User: The target, a DUF6916 domain-containing protein from Rhodothermales, presents a phenylalanine on one of its strands, and a nanobody sits against it.

Target: MSTLSKREHFEGKEGMTLKVHLDEQTTAELTQIDYNDKSNEQVDGFSAVFEGPVDQAFDQDLHRVEHPDAGPGELFLVPVVGGDPQKRHYELTVANLKDKPPGGDTKGE

Starting nanobody: QVQLQESGGGLVQAGGSLRLSCAASGSISLILYSTWYRQAPGKQREWVATMTIFGDTYYASSVEGRFTLSRDNAKNTVYLQMNSLKPEDTAVYYCNLLADYLMYWGQGTQVTVSS

The two are predicted to dock like this:
């Protein structure tokens, strides 16, 4: 099961719901409420914010999720402070280094 | 290959301050998250604070306003400044990095706050 890291699964997807597995039989539903492009000259990246129920809170970790378009995968979700006391908020950050400049080295080992 | 070295723990009186350091060595290209956890005897590990690669910071409600994350990218080091310490903050503090999509853990550093 791989980490869901494609921009296309989160960009413009406010209102989308994810299922997060709390255990084998229990899931929590998170709703995407924000997306921010974070890219710069060195990093291709973004963040997204999700809200979920206060009675199914979970800690920061790599969580198994079901994405409505991408299917099953994993997301690293971080609890954050939100404005609504009746909701829990979670942040997702994804970043990848941009391609190296031309110069012949094809293995950044 | 990657090694995390925590330092800065110790014994302090309530109301005092400590600064924890987490220095990363080895070959690391991309640190997505830098996180501190803590664990008191007989309790489950508790999330304390997280900094993202973009510099955004998040804190557990029990420490917000008292603890501050910062970093020195030239040294690959993350700091946790802990002010107004309480006996309830007594725990082993662990540094965790999500780097190059792998999780690395430090060995932990003891913080003891006496009343």
């Amino acid at each position: 099961m791989s980490t869901l890291s494609k921009r296309e699964h989160f960009e413009g997807k406010e209102g989308m719901t994810l299922k997060v597995h709390l255990d084998e039989q229990t899931t929590a539903e998170l709703t995407q409420i924000d997306y921010n492009d974070k890219s710069n000259e060195q990093v291709d990246g973004f963040s997204a914010v999700f809200e979920g129920p206060v009675d199914q809170a979970f800690d920061q970790d790599l969580h198994r999720v079901e994405h409505p378009d991408a299917g099953p995968g994993e997301l690293f979700l971080v609890p954050v402070v939100g404005g609504d006391p009746q909701k829990r908020h979670y942040e997702l950050t994804v970043a990848n280094l941009k391609d190296k400049p031309p110069g012949g080295d094809t293995k950044g080992e | 290959q990657v090694q995390l070295q925590e330092s800065g723990g110790g014994l302090v009186q309530a109301g005092g301050s400590l600064r924890l350091s987490c220095a990363a060595s080895g070959s690391i290209s991309l640190i997505l998250y830098s996180t501190w956890y803590r664990q008191a005897p007989g309790k489950q590990r508790e999330w304390v604070a997280t900094m993202t690669i973009f510099g955004d910071t998040y804190y557990a409600s029990s420490v917000e306003g008292r603890f501050t994350l910062s970093r020195d990218n030239a040294k690959n080091t993350v700091y946790l400044q802990m002010n107004s310490l309480k006996p309830e903050d007594t725990a082993v503090y662990y540094c965790n990095l999500l780097a190059d999509y792998l999780m690395y853990w430090g060995q932990g550093t003891q913080v003891t706050v006496s009343s």

Expert: That is the target's F76, numbering each chain sequentially rather than by an antibody scheme. All structures and outcomes here are computed predictions, untested by experiment. Each trial mutates the nanobody and is compared with the reference, the best design so far.

User: Is the effect of L to I at position 30, with D to S at 56, on affinity positive, negative or null?

Expert: The predicted effect is about null, so the reference stays. In CDR1, I30 keeps the target's A95 and L97 and adds N96. In CDR2, S56 gives up a salt bridge to the target's K38 but also escapes the like charge of E91, changes that may cancel.

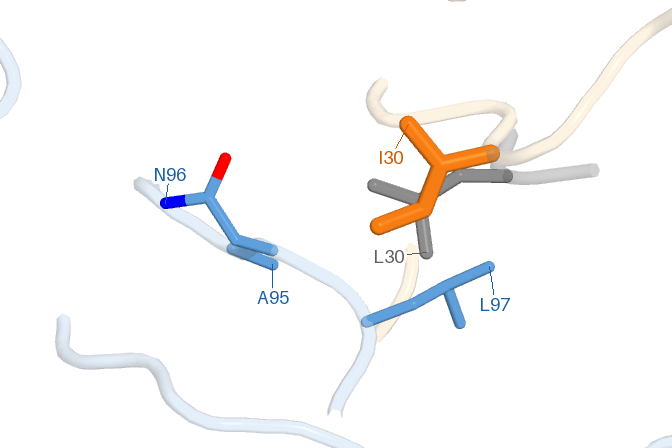
Position 30, L to I, beside target A95, N96 and L97, with the old side chain gray, the new orange and the target blue. Each close-up shows one of several predicted models, with close polar atoms joined by dashes; a bond that most other predictions lack is treated as absent in the text.

User: Predict the consequence of F to P at 54, with Y to K at 58, for target engagement.

Expert: Much weaker engagement is expected, and neither mutation is kept. These CDR2 rings cover the target, F54 over K38, V43, G45 and T93, and Y58 over V80 and E91. Without them the model cannot place the nanobody reliably.

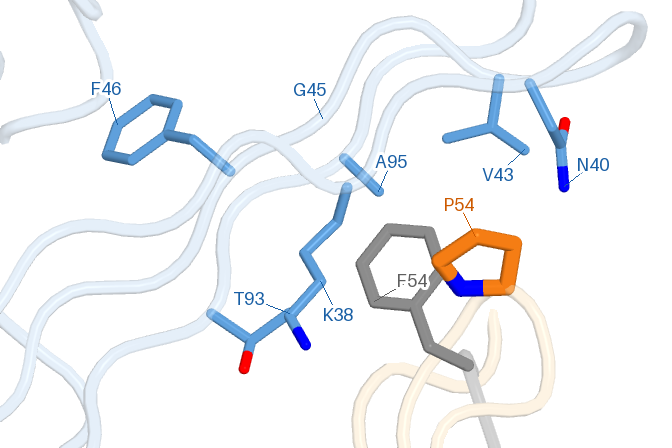
Position 54, F to P, near target K38, V43, G45 and T93.

User: Indicate whether M to Q at 103 raises, lowers or preserves binding.

Expert: It raises predicted binding greatly and becomes the reference. This CDR3 residue still rests on the target's F76, and its new amide hydrogen-bonds to D61, plausibly suiting a spot where a ring neighbors an acid.

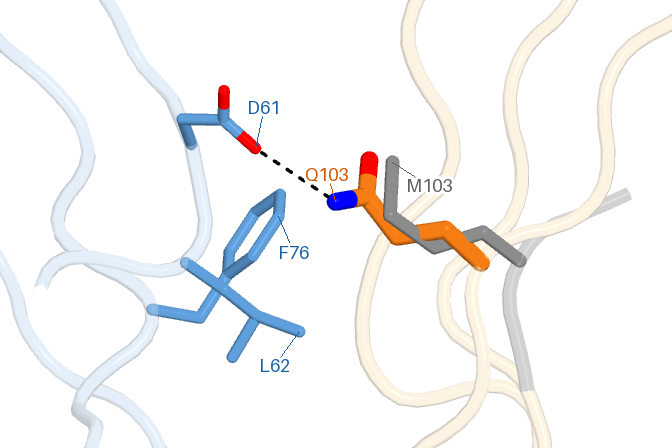
Position 103, M to Q, with target D61, L62 and F76.

User: How does F to S at 54, with D to S at 56, affect affinity?

Expert: The computed effect is strongly negative, and both are dropped. No dependable pose emerges. S56 is tolerated in the first trial, so suspicion falls on the missing ring.

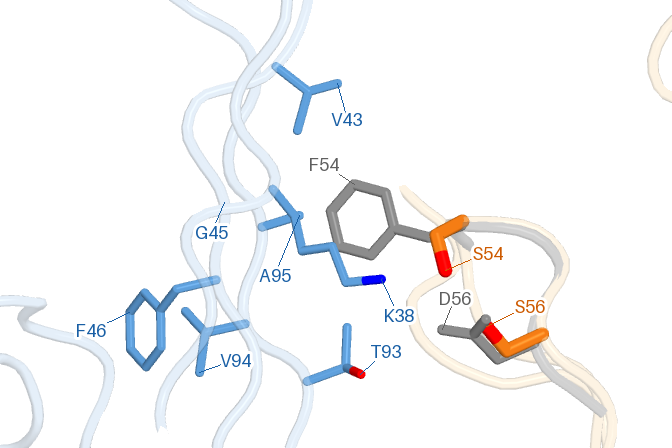
Positions 54 and 56, F and D to S, laid onto the reference pose near target K38, V43 and T93.

User: What does L to M at 30 mean for engagement?

Expert: Weaker engagement is predicted, so leucine stays. In the reference, L30 spans the target's A95, N96 and L97; methionine holds only A95, and the nanobody's Y101 leaves target T3. A branched side chain may fit better.

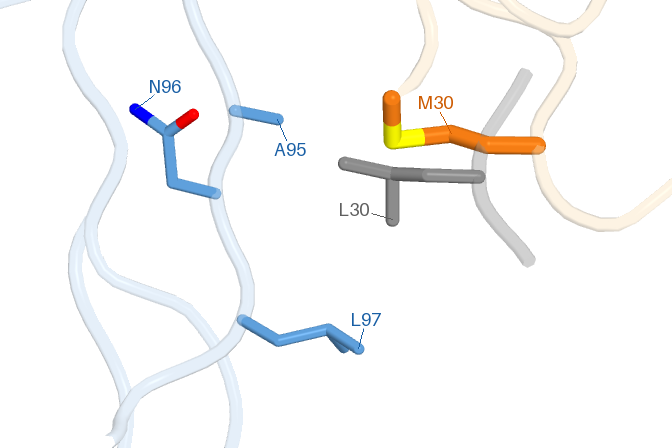
Position 30, L to M, beside target A95, N96 and L97.

User: Does F to N at 54 raise, lower or preserve binding?

Expert: It lowers predicted binding sharply and is discarded. This mutation alone leaves the pose uncertain. The target's G45, lacking a side chain, probably offers a flat patch that a ring covers better than a small amide.

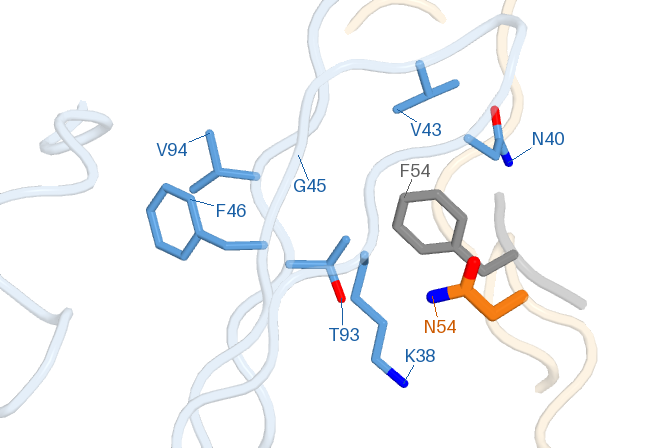
Position 54, F to N, near target K38, V43, G45 and T93.

User: Is L to F at 98 positive, negative or null for affinity?

Expert: Positive in the model, and F98 joins the reference. Leucine at this CDR3 position meets only the target's F76. Phenylalanine also reaches L62, likely burying more hydrophobic surface.

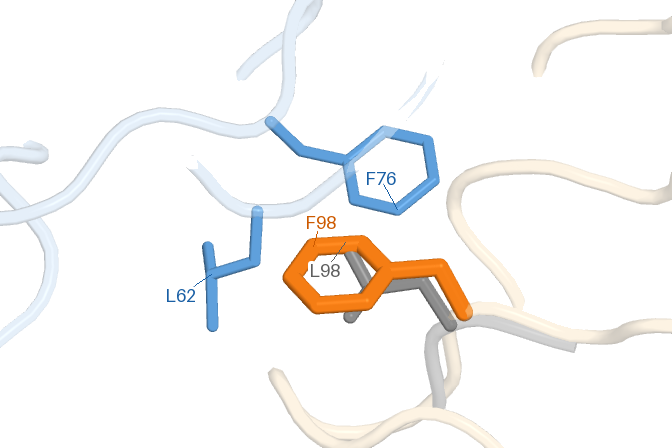
Position 98, L to F, with target L62 and F76.

User: Predict engagement after T to Y at 52.

Expert: Probably much weaker, so threonine stays. In CDR2, T52 only grazes the target's E91 and T93. Tyrosine presses on V78 and bonds to E91, but the nanobody's Y33 loses E91, T50 loses V78 and F54 loses G45. Its bulk seems to displace its neighbors.

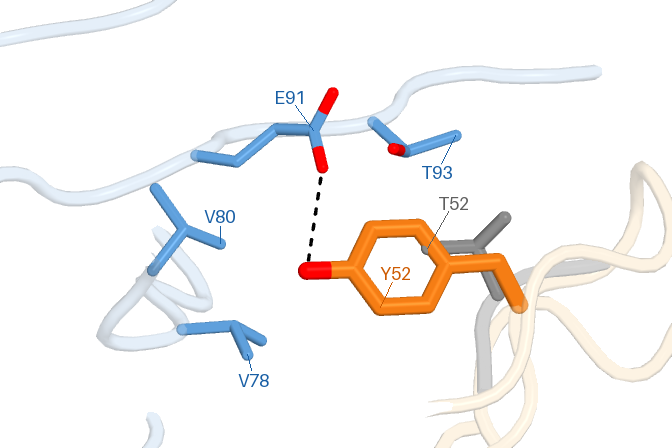
Position 52, T to Y, among target V78, V80, E91 and T93.

User: Indicate what F to W at 98 does to binding.

Expert: It lowers computed binding, and F98 remains. Both rings lie against the target's L62 and F76, so the contacts don't explain the decline.

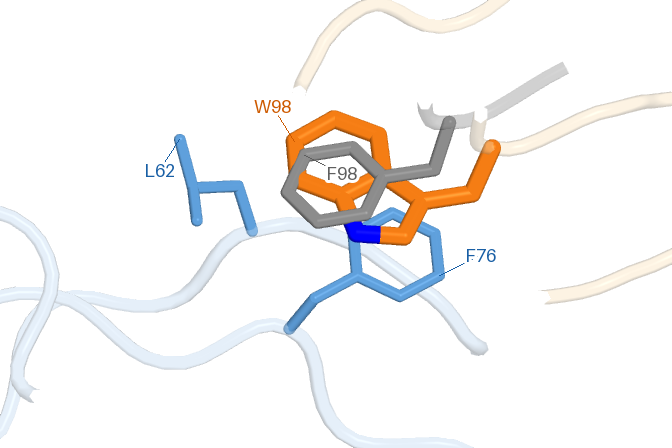
Position 98, F to W, with target L62 and F76.

User: What is the effect on affinity of D to Y at 56, with F to M at 98?

Expert: Negative, by prediction, leaving the reference unchanged. Y56 trades the salt bridge with the target's K38 for a hydrogen bond and packing, while M98 keeps F76 but loses L62. Either could be responsible.

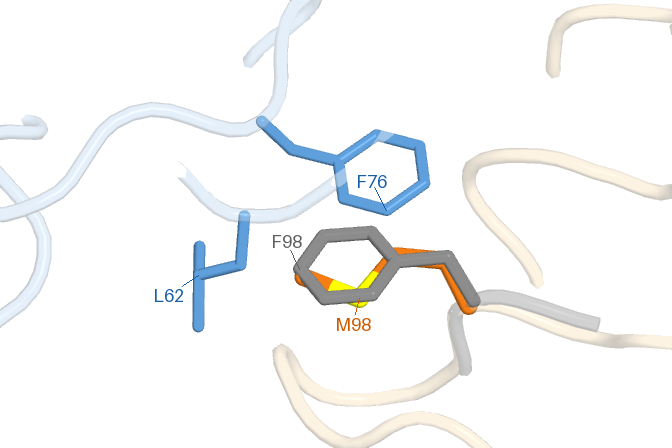
Position 98, F to M, with target L62 and F76.

User: Predict the consequence of Y to F at 33.

Expert: Far weaker engagement is expected, so tyrosine stays. This CDR1 ring still sits on the target's F76, V78 and T93, but the hydrogen bonds to E91 and the T93 backbone vanish. Only a hydroxyl is removed, suggesting it anchors the ring.

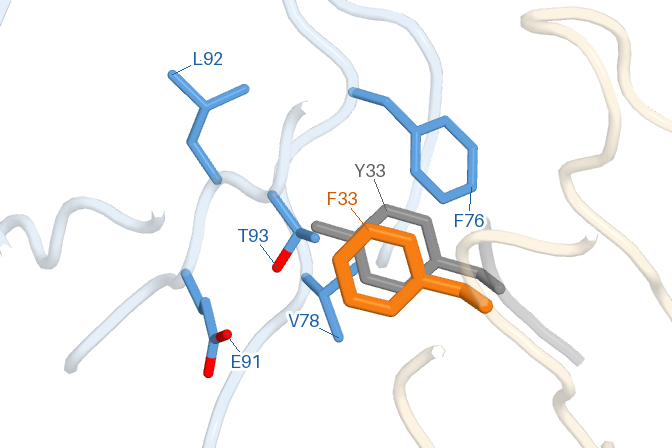
Position 33, Y to F, among target F76, V78, E91 and T93.

User: Does I to N at 53 raise, lower or preserve binding?

Expert: It lowers modelled binding and is dropped. In CDR2, I53 nestles against the target's A95, whereas asparagine merely brushes V43, T93 and A95. A polar amide is probably a poor partner for alanine's methyl.

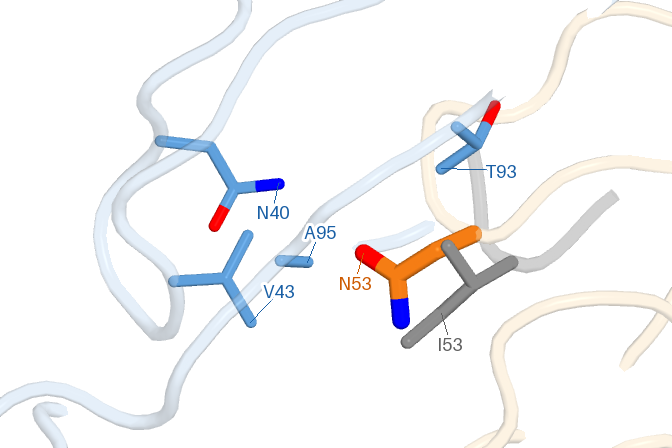
Position 53, I to N, near target V43, T93 and A95.

User: Is Q to Y at 103 positive, negative or null?

Expert: Strongly negative for predicted affinity, so Q103 stays. Tyrosine keeps the target's D61 and F76 and adds a bond to the Q60 backbone, yet the nanobody's L30 loses N96 and Y101 loses T3. The ring may shift the fit elsewhere.

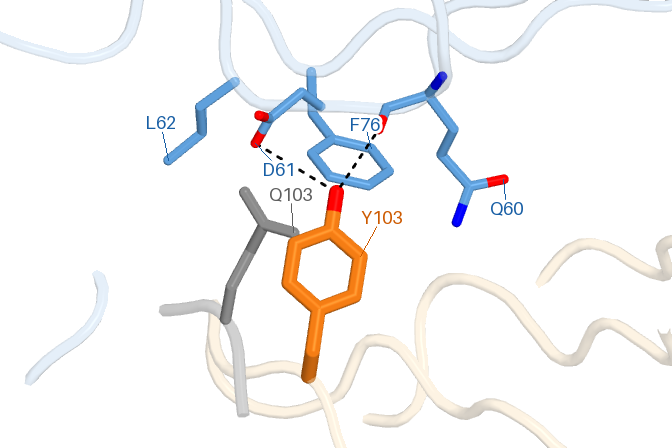
Position 103, Q to Y, with target Q60, D61, L62 and F76.

User: Predict engagement after T to S at 52, with D to R at 56.

Expert: Stronger engagement is expected, and both enter the reference. S52 still only skims the target's E91 and T93. R56 gives up the K38 salt bridge and lightly touches E91, while the nanobody's Y58 gains packing and a hydrogen bond there. Relieved repulsion may help, but neither mutation is isolated.

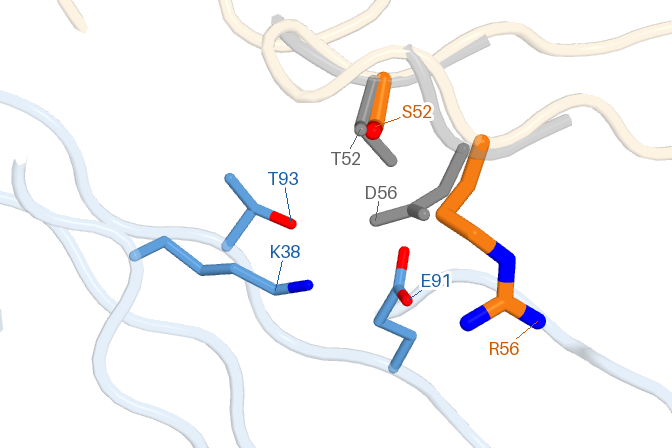
Positions 52, T to S, and 56, D to R, near target K38, E91 and T93.

User: Indicate what S to V at 52, with F to V at 98, does to binding.

Expert: The pair lowers predicted binding greatly and is discarded. V52 settles on the target's T93, but V98 falls short of L62. The nanobody's Y33 also loses its bond to E91, and Y101 those to A95 and N96. The mutations' shares cannot be separated.

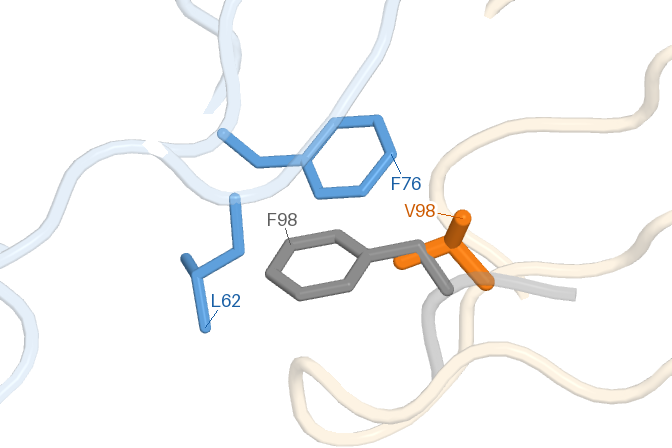
Position 98, F to V, with target L62 and F76.

User: How does L to V at 32, with F to W at 98, affect affinity?

Expert: The computed effect is roughly null, and the reference stands. In CDR1, L32 hardly meets the target, whereas V32 rests on its T93; W98 retains L62 and F76. V32 might offset tryptophan's earlier cost, but the reference has also changed.

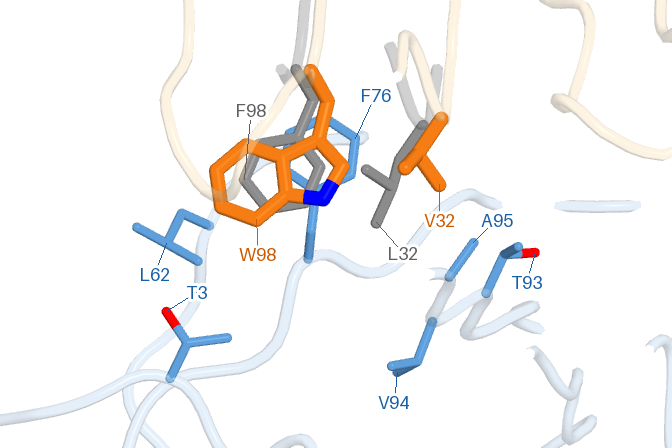
Positions 98, F to W, and 32, L to V, near target L62, F76 and T93.

User: What does F to L at 98 mean for engagement?

Expert: Much weaker engagement is predicted, so F98 stays. Leucine holds the target's F76 but loses L62, and the nanobody's Y101 loses its bond to N96. Reaching L62 again appears to matter.

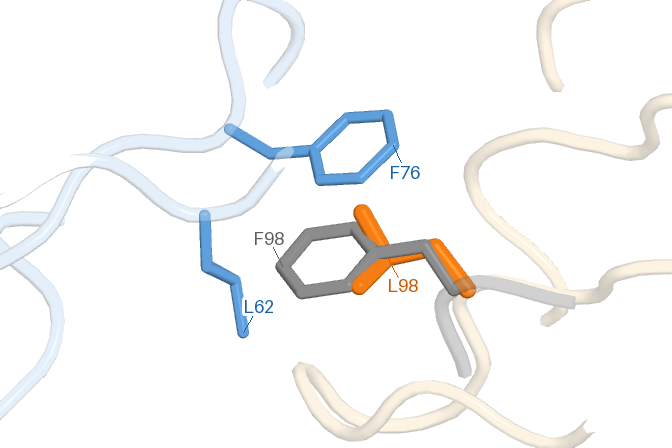
Position 98, F to L, with target L62 and F76.

User: Which design is best overall, and what does this target want?

Expert: The best carries T to S at 52, D to R at 56, L to F at 98 and M to Q at 103. Its modelled interface is confident, and it is predicted to bind far better than the start.

Final nanobody: QVQLQESGGGLVQAGGSLRLSCAASGSISLILYSTWYRQAPGKQREWVATMSIFGRTYYASSVEGRFTLSRDNAKNTVYLQMNSLKPEDTAVYYCNLFADYLQYWGQGTQVTVSS

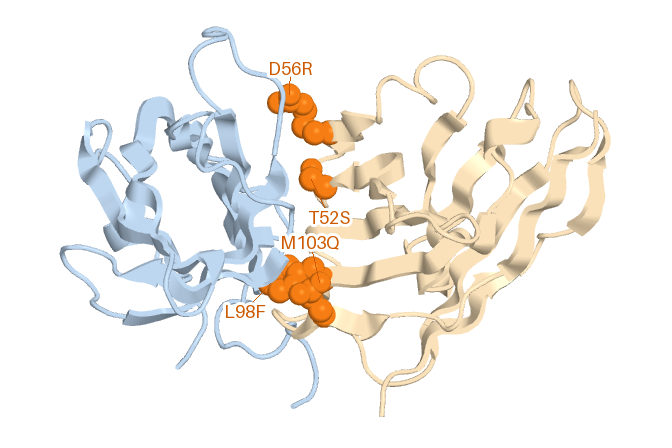
The final complex, target pale blue and nanobody pale orange, with side chains that differ from the start as orange spheres.

The predictions favor three aromatic anchors on the nanobody: Y33, whose hydroxyl bonds to the target's E91 and T93; F54, over the target's G45; and F98, bridging its L62 and F76. They also favor Q103's amide beside target D61, and branched hydrophobic residues at 30 and 53 against target A95. Small S52 and positive R56 are supported only as a pair. The nanobody's T35 and T50 bond to target Q60, and its Y58 and Y101 add further contacts, though none is tested alone.

The predictions argue against removing the ring at 54 or the hydroxyl at 33, shrinking 98, putting asparagine at 53, or placing tyrosine at 52 or 103, where new contacts come with losses elsewhere.